How does a protein get a grip on a surface made largely of leucine, isoleucine, alanine and glycine? Such residues offer no side-chain hydrogen bonds, only nonpolar shape and whatever backbone they leave exposed. That was the problem posed by a mostly helical site on the anti-sigma F factor antagonist from Bacillota, where only a few polar residues interrupted the hydrocarbon.

The target had this sequence: MLLETEKVDNSLIVKIKGELDLLTAETFRNLVERAITAEKAQHLILDLEHVDFIDSSGLGVILGRYRRIREQGGNMAIVGVKPHVKRVLELAGILGIVKVYHQTEQALQEVN

The binder, a nanobody, started as: EVQLVESGGGLVQAGGSLRLSCVASGINIDDNLMAWYRQPPGNERDWVATIFDDFTIYADSVKGRFTVSRDNAKNTLYLQMNSLEPEDTATYYCWDLNSAIWGQGTLVTVSS

Here is the predicted structure of the unmutated complex.
Amino acid sequence: MLLETEKVDNSLIVKIKGELDLLTAETFRNLVERAITAEKAQHLILDLEHVDFIDSSGLGVILGRYRRIREQGGNMAIVGVKPHVKRVLELAGILGIVKVYHQTEQALQEVN
Amino acid sequence: EVQLVESGGGLVQAGGSLRLSCVASGINIDDNLMAWYRQPPGNERDWVATIFDDFTIYADSVKGRFTVSRDNAKNTLYLQMNSLEPEDTATYYCWDLNSAIWGQGTLVTVSS
Repeated sequence: MLLETEKVDNSLIVKIKGELDLLTAETFRNLVERAITAEKAQHLILDLEHVDFIDSSGLGVILGRYRRIREQGGNMAIVGVKPHVKRVLELAGILGIVKVYHQTEQALQEVN
Repeated sequence: EVQLVESGGGLVQAGGSLRLSCVASGINIDDNLMAWYRQPPGNERDWVATIFDDFTIYADSVKGRFTVSRDNAKNTLYLQMNSLEPEDTATYYCWDLNSAIWGQGTLVTVSS
């Protein structure tokens, strides 16, 4: 699993490559938390375009990041997701609380 | 074999309360991501709430009125429904992520 981060205004953009599963979930949580703190980001945008697989551990850490961001008064959005991953997010109810956008610029506008 | 059996549905007047149960067999619900869904008559199945570990999320239409909980000793998921409205009329289903199994549903009818 590879993470790339970029801060734009008050939002942290996190691009994930690989799988978000039992083996990678804790590393994802730690890296994202460190980036939020170091950059003093208020909002979080997850780019899942290159995520091929997600399990219950991966869903759990996404929900944990949502709770973390909401507790500080921020918003969370998703940019890019493959159809099969989107279906898993939808079934888990995540798409009922987090919106998906096609473009990072749109997500940046909507979380502010 | 994995089974989920919903119960507790019935006819209730607007403003009333019901508690639904979902008894699981063939799986342990302790740490599973589980959800409640509902299907209004003639409509698609809608997400209601999700529980994962000690974290819960709710659809906006039920937030503040519905509460998800579970009893690990009884292997049972609950949905406490308060301040019921006619729009809450639906067949309610529980769902388990790991098994991808749905229950058979329990009908809730809210009269005005």

All the structures and binding effects here were computed, and it would take experiments to confirm them. Residues are numbered sequentially along each chain, without an antibody numbering scheme.

In the starting model, the binder's CDR2 set F52, F55 and I57 against target G60, L63, R67 and I97, while binder T50 and Y37 hydrogen-bonded to the target backbone between E90 and A92. Binder L33 in CDR1, W47 in the framework, and W95 and L97 in CDR3 supplied further packing. A script chose the substitutions, making each variant from the best design so far.

F55R, in the binder's CDR2, was predicted to weaken binding severely and was dropped. The phenylalanine had rested against target L63 and R67, whereas the arginine variant could not be placed on the target with confidence. A likely reason was that it traded a flat, nonpolar ring for a positive charge right beside the target's own arginine.

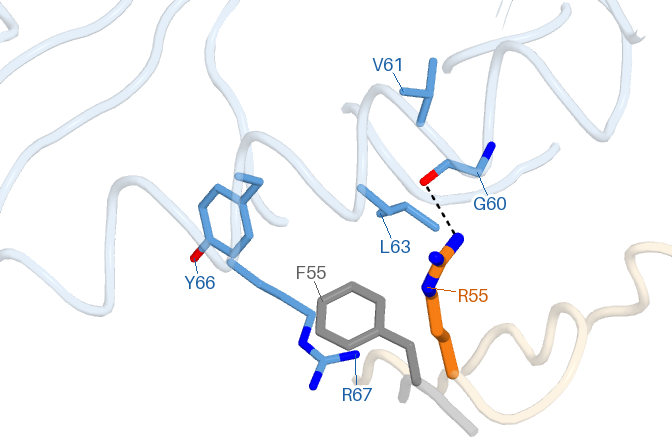
F55R is shown near target L63, Y66 and R67, with the old side chain in gray, the new one in orange and target residues in blue. In every panel, a dashed line is a polar contact in that particular model; only those that persist from model to model count as bonds in the text.

I57Y, two positions along, underperformed the starting design in silico. The tyrosine kept the isoleucine's contacts with target L63 and I97 and also reached Y66, while binder N98 gained a hydrogen bond to target S56. However, binder F55 lost its hold on target L63. The larger ring may have made room for itself at a neighbor's expense, and isoleucine stayed.

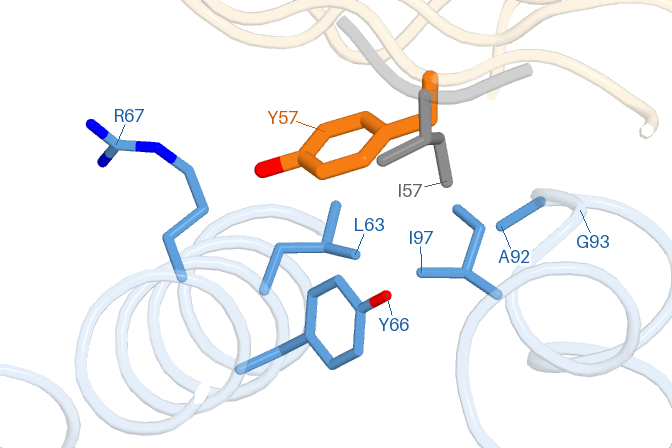
I57Y is shown among target residues including L63, Y66 and I97.

T50S, also in CDR2, left the modelled interaction about as strong as before and was not adopted. Serine preserved the hydrogen bond to the backbone of target A92 but, lacking threonine's methyl group, no longer packed against that residue. Elsewhere, binder D54 formed a salt bridge with target R67, and binder N98 hydrogen-bonded to target S56. These gains may have offset the loss.

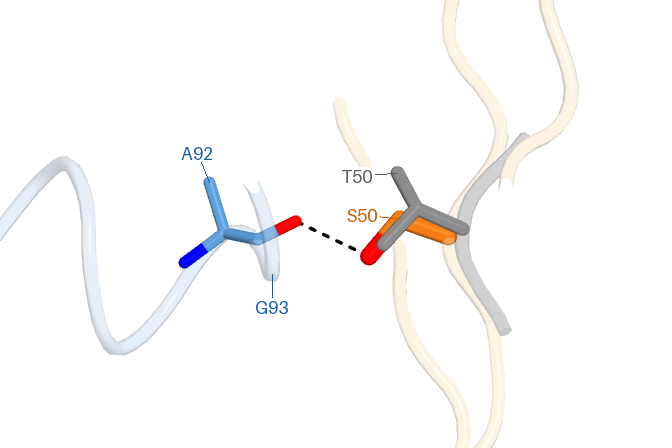
T50S is shown beside target A92 and G93.

With N32H, in CDR1, the modelled interaction got stronger, and this variant became the best design so far. Neither the asparagine nor the histidine made lasting contact with the target, so the contacts did not explain the gain. An effect on the shape of the loop, next to binder L33, was one possibility.

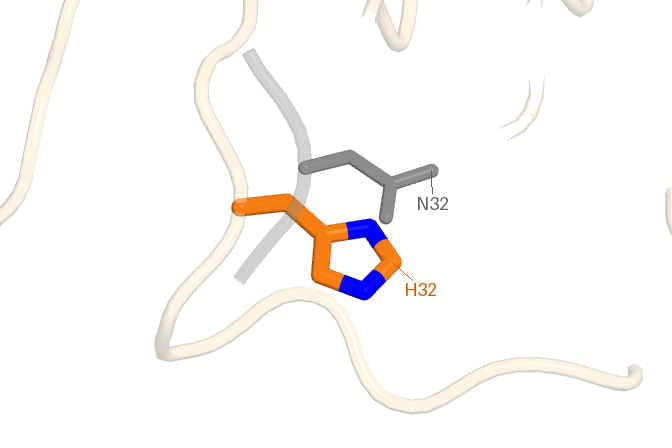
N32H is shown with no target residue close enough to be drawn.

T50S, now made on the design carrying H32, was predicted to weaken binding, so threonine remained. Once again the hydrogen bond to the target A92 backbone survived and the packing disappeared, but this time no new contacts appeared elsewhere. The comparison suggested that the methyl group was useful, and that the cost of removing it depended on the rest of the binder.

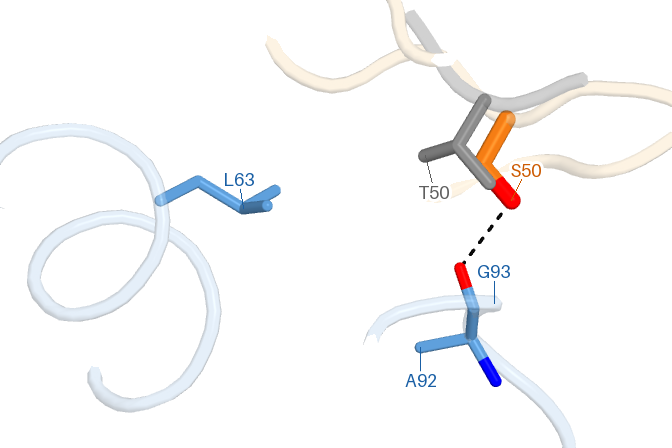
T50S is shown with target L63, A92 and G93.

I57K, in CDR2, fell far short of the best design so far in silico and was discarded. In that design the isoleucine lay against target I97; with lysine, no reliable binding arrangement emerged. Burying a charged amino group means stripping away its water, and this nonpolar patch probably offered little in return.

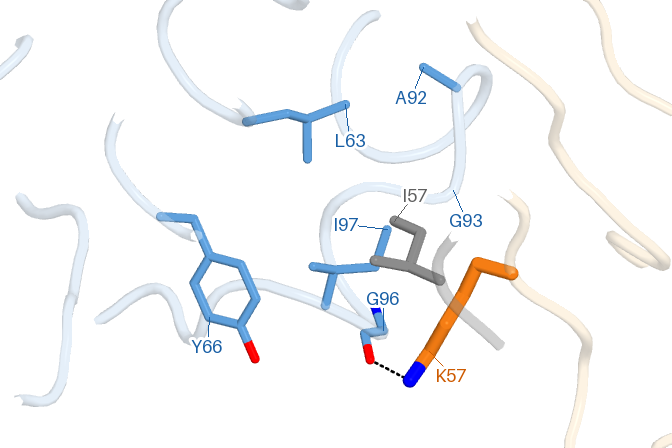
I57K is shown near target L63, Y66 and I97.

L33I, in CDR1, was predicted to strengthen binding and was carried forward with H32. Both side chains touched target L59 and L63, so the partners were unchanged. Isoleucine has the same atoms as leucine but branches closer to the backbone, which may have fitted it more snugly against the target's leucines.

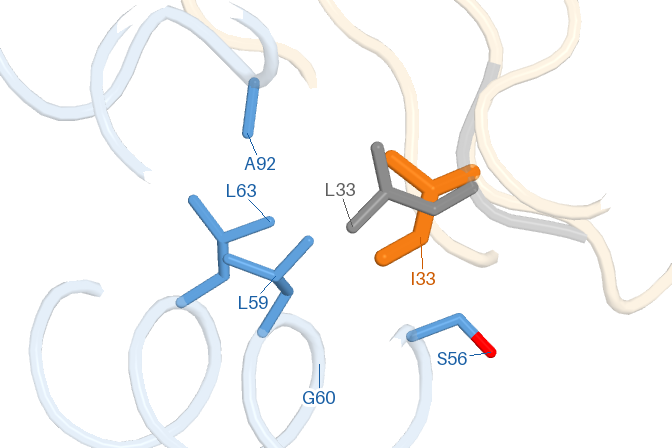
L33I is shown with target S56, L59, G60, L63 and A92.

S99A, in CDR3, made no appreciable difference to predicted binding, and serine was retained. Neither residue engaged the target in a sustained way, so the serine hydroxyl apparently contributed little to the interface.

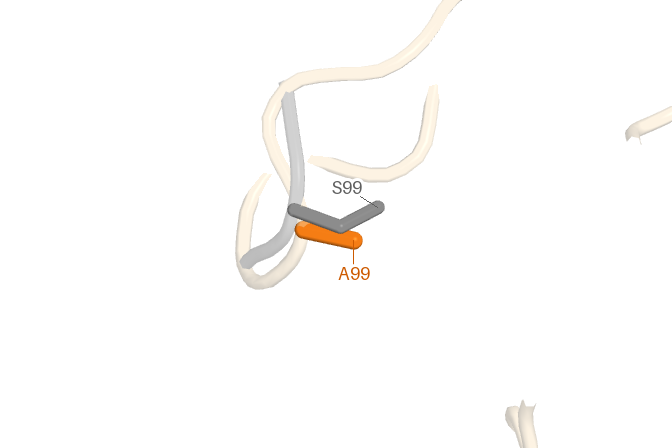
S99A is shown without target residues, as none lies close enough.

Under D54G+I57F, both in CDR2, the modelled interaction got much weaker, and the pair was rejected. Glycine gave up the salt bridge from binder D54 to target R67. Phenylalanine at 57 added target L63 and Y66 to the existing I97 contact, but binder F55 came away from Y66. New hydrogen bonds from binder Y37 to the target backbone at E90 and G93, and from binder W95 to that at L91, did not rescue the design. The lost charge pair, a more flexible loop or a crowding ring could each have been responsible; this variant could not separate them.

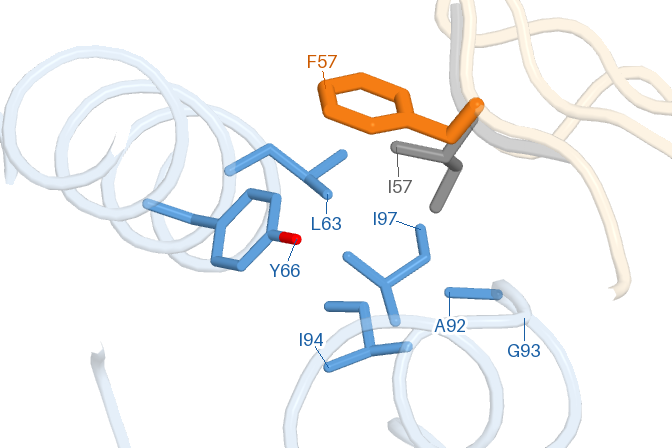
I57F is shown among target residues including L63, Y66 and I97.

T50I underperformed by a wide margin in silico and was set aside. The binder's threonine had both touched target A92 and hydrogen-bonded to its backbone, and the isoleucine variant had no dependable placement. Isoleucine is bulkier and lacks a hydroxyl. Since serine had been better tolerated, the position seemed to need a small side chain able to make that hydrogen bond.

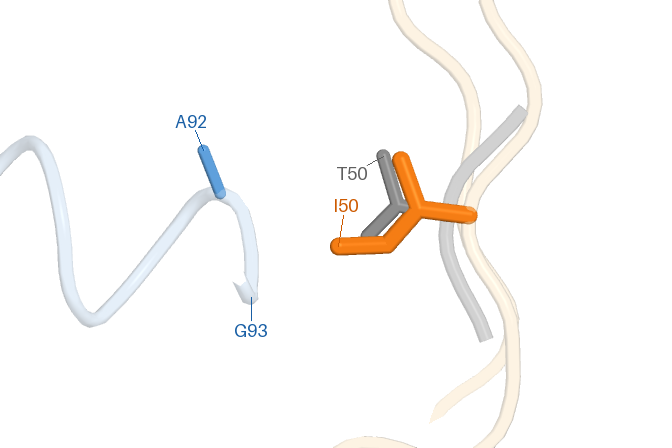
T50I is shown near target A92 and G93, with the variant laid onto the earlier design's pose.

F55K was predicted to weaken binding sharply, and phenylalanine stayed. By this stage the binder's ring lay against target Y66 and R67, and with lysine the model could not settle on a convincing complex. The result echoed F55R: both substitutions removed an aromatic surface and introduced a positive charge near target R67, and either effect could have mattered.

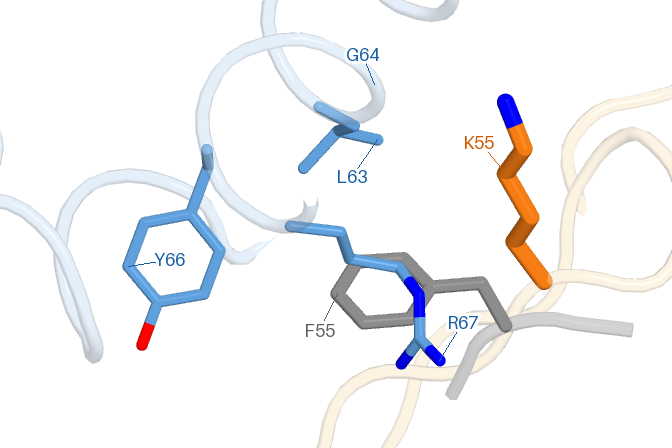
F55K is shown beside target L63, G64, Y66 and R67.

The modelled interaction got weaker with F52A, in CDR2, which was not kept. The phenylalanine had covered target G60 and L63, while alanine only grazed L63. Having no side chain, a glycine leaves a shallow hollow on a helix, and a methyl group was probably too short to fill it.

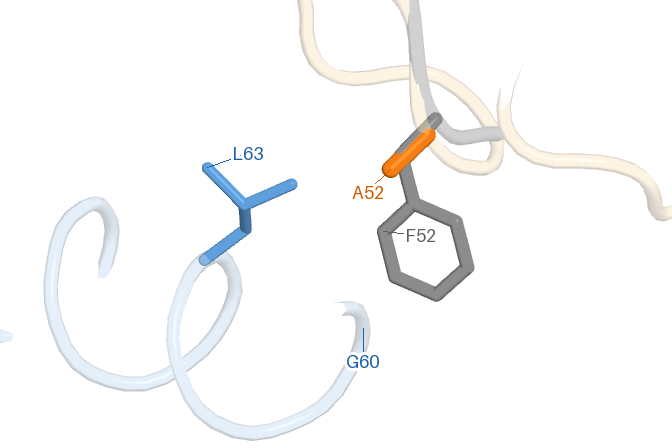
F52A is shown opposite target G60 and L63.

Y58V, farther along CDR2, underperformed in silico, so tyrosine remained. It had only brushed target I97, and valine made no persistent contact, although binder Y37 gained a hydrogen bond to the target E90 backbone. So faint a contact hardly explained the decline; the tyrosine may also have supported the binder's own structure.

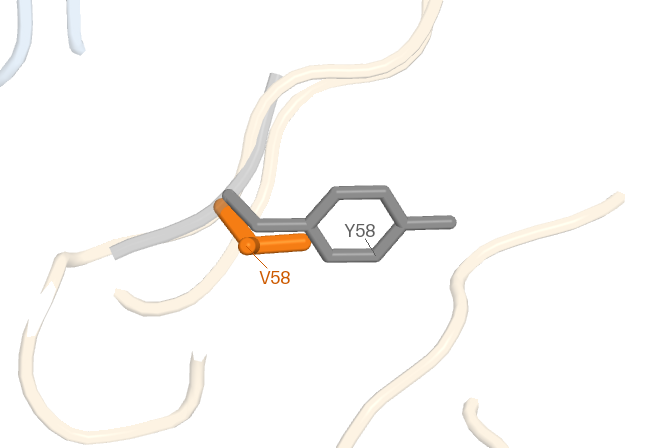
Y58V is shown with no target residue near enough to appear.

F52H+A100K outperformed the best design so far in silico, and both substitutions joined H32 and I33. The smaller histidine ring stayed against target G60 but let go of L63, which binder I57 now contacted. Position 100, in CDR3, had no stable target contact as either alanine or lysine. Histidine may have covered the glycine while leaving I57 more room, but neither substitution was tested alone, so the credit belonged to the pair.

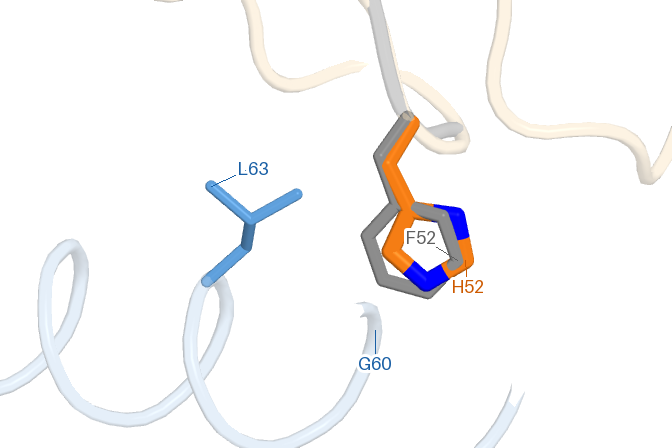
F52H is shown with target G60 and L63.

I57L was predicted to weaken binding greatly and was dropped. The binder's isoleucine had reached target L63, Y66 and I97; leucine held on to Y66 and I97 but lost L63, while binder N98 picked up a contact with target S56. Because the two side chains match in size and are similarly hydrophobic, the result pointed to shape, with the position of the branch probably governing the fit.

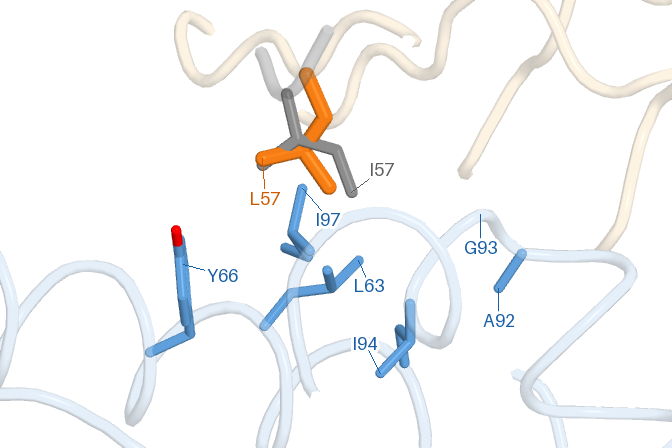
I57L is shown near target L63, Y66 and I97.

D31G+D53E, in CDR1 and CDR2 respectively, performed about level with the best design so far in silico and was not carried forward. Neither position held a steady contact with the target before or after, which was consistent with the lack of a net effect.

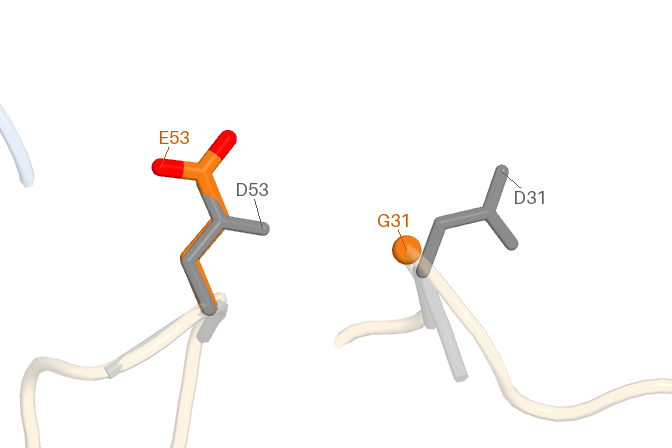
D31G+D53E is shown with no target residue within drawing distance.

With N28T+H52Y, the modelled interaction got weaker, and neither substitution was retained. Position 28, in CDR1, made no lasting target contact in either form. Tyrosine at 52 touched target G60 and L63, while binder I57 lost both L63 and Y66 of the target. This fitted the idea that a larger ring at 52 competed with I57 for space, although a contribution from N28T could not be excluded.

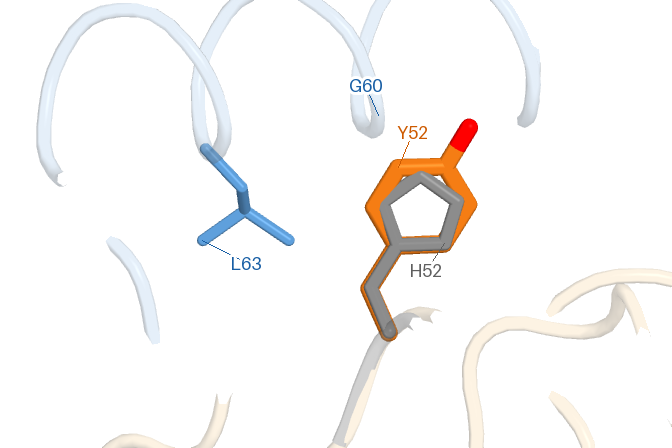
H52Y is shown beside target G60 and L63.

The best design overall therefore carried N32H+L33I+F52H+A100K. It was predicted to bind far more strongly than the starting nanobody, and its interface was modelled with confidence.

Its sequence was: EVQLVESGGGLVQAGGSLRLSCVASGINIDDHIMAWYRQPPGNERDWVATIHDDFTIYADSVKGRFTVSRDNAKNTLYLQMNSLEPEDTATYYCWDLNSKIWGQGTLVTVSS

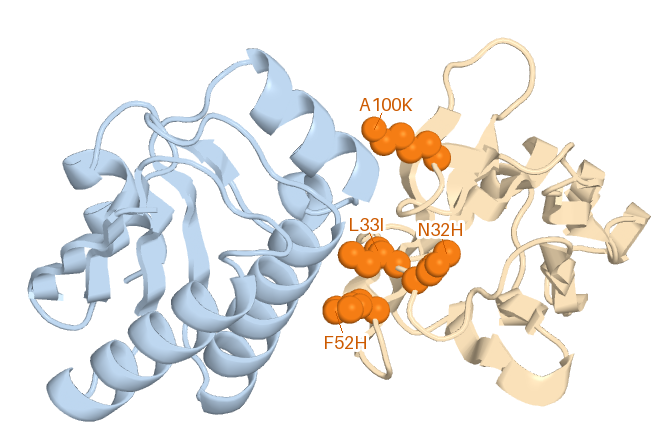
The whole final complex is shown with the target in pale blue, the binder in pale orange and the side chains that differ from the start as orange spheres.

So what did this target want from a binder? The predictions favored closely fitted nonpolar side chains: binder I33 against target S56, L59 and L63, binder I57 against target L63, Y66 and I97, and the ring of binder F55 against target Y66 and R67. At binder position 52 they favored a compact ring over target G60, with the caution that histidine arrived together with K100. Binder H32 was also preferred, for reasons the contacts did not reveal. Binder W47, W95 and L97 completed the packing around target L59 and the stretch from L91 to G96, though none was varied.

Polar groups sat where they had partners. The predictions favored a small hydroxyl-bearing residue at binder position 50, preferably threonine, for the backbone of target A92. Binder Y37 hydrogen-bonded to the target L91 backbone and binder D54 paired with target R67, although their individual contributions were never isolated.

The changes to avoid, by these predictions, were a positive charge at binder position 55 or 57, a bulkier nonpolar residue at 50, alanine at 52, valine at 58, and an aromatic ring or even leucine in place of I57. On this surface an added contact was no guarantee of stronger predicted binding, particularly when a neighboring side chain lost its own.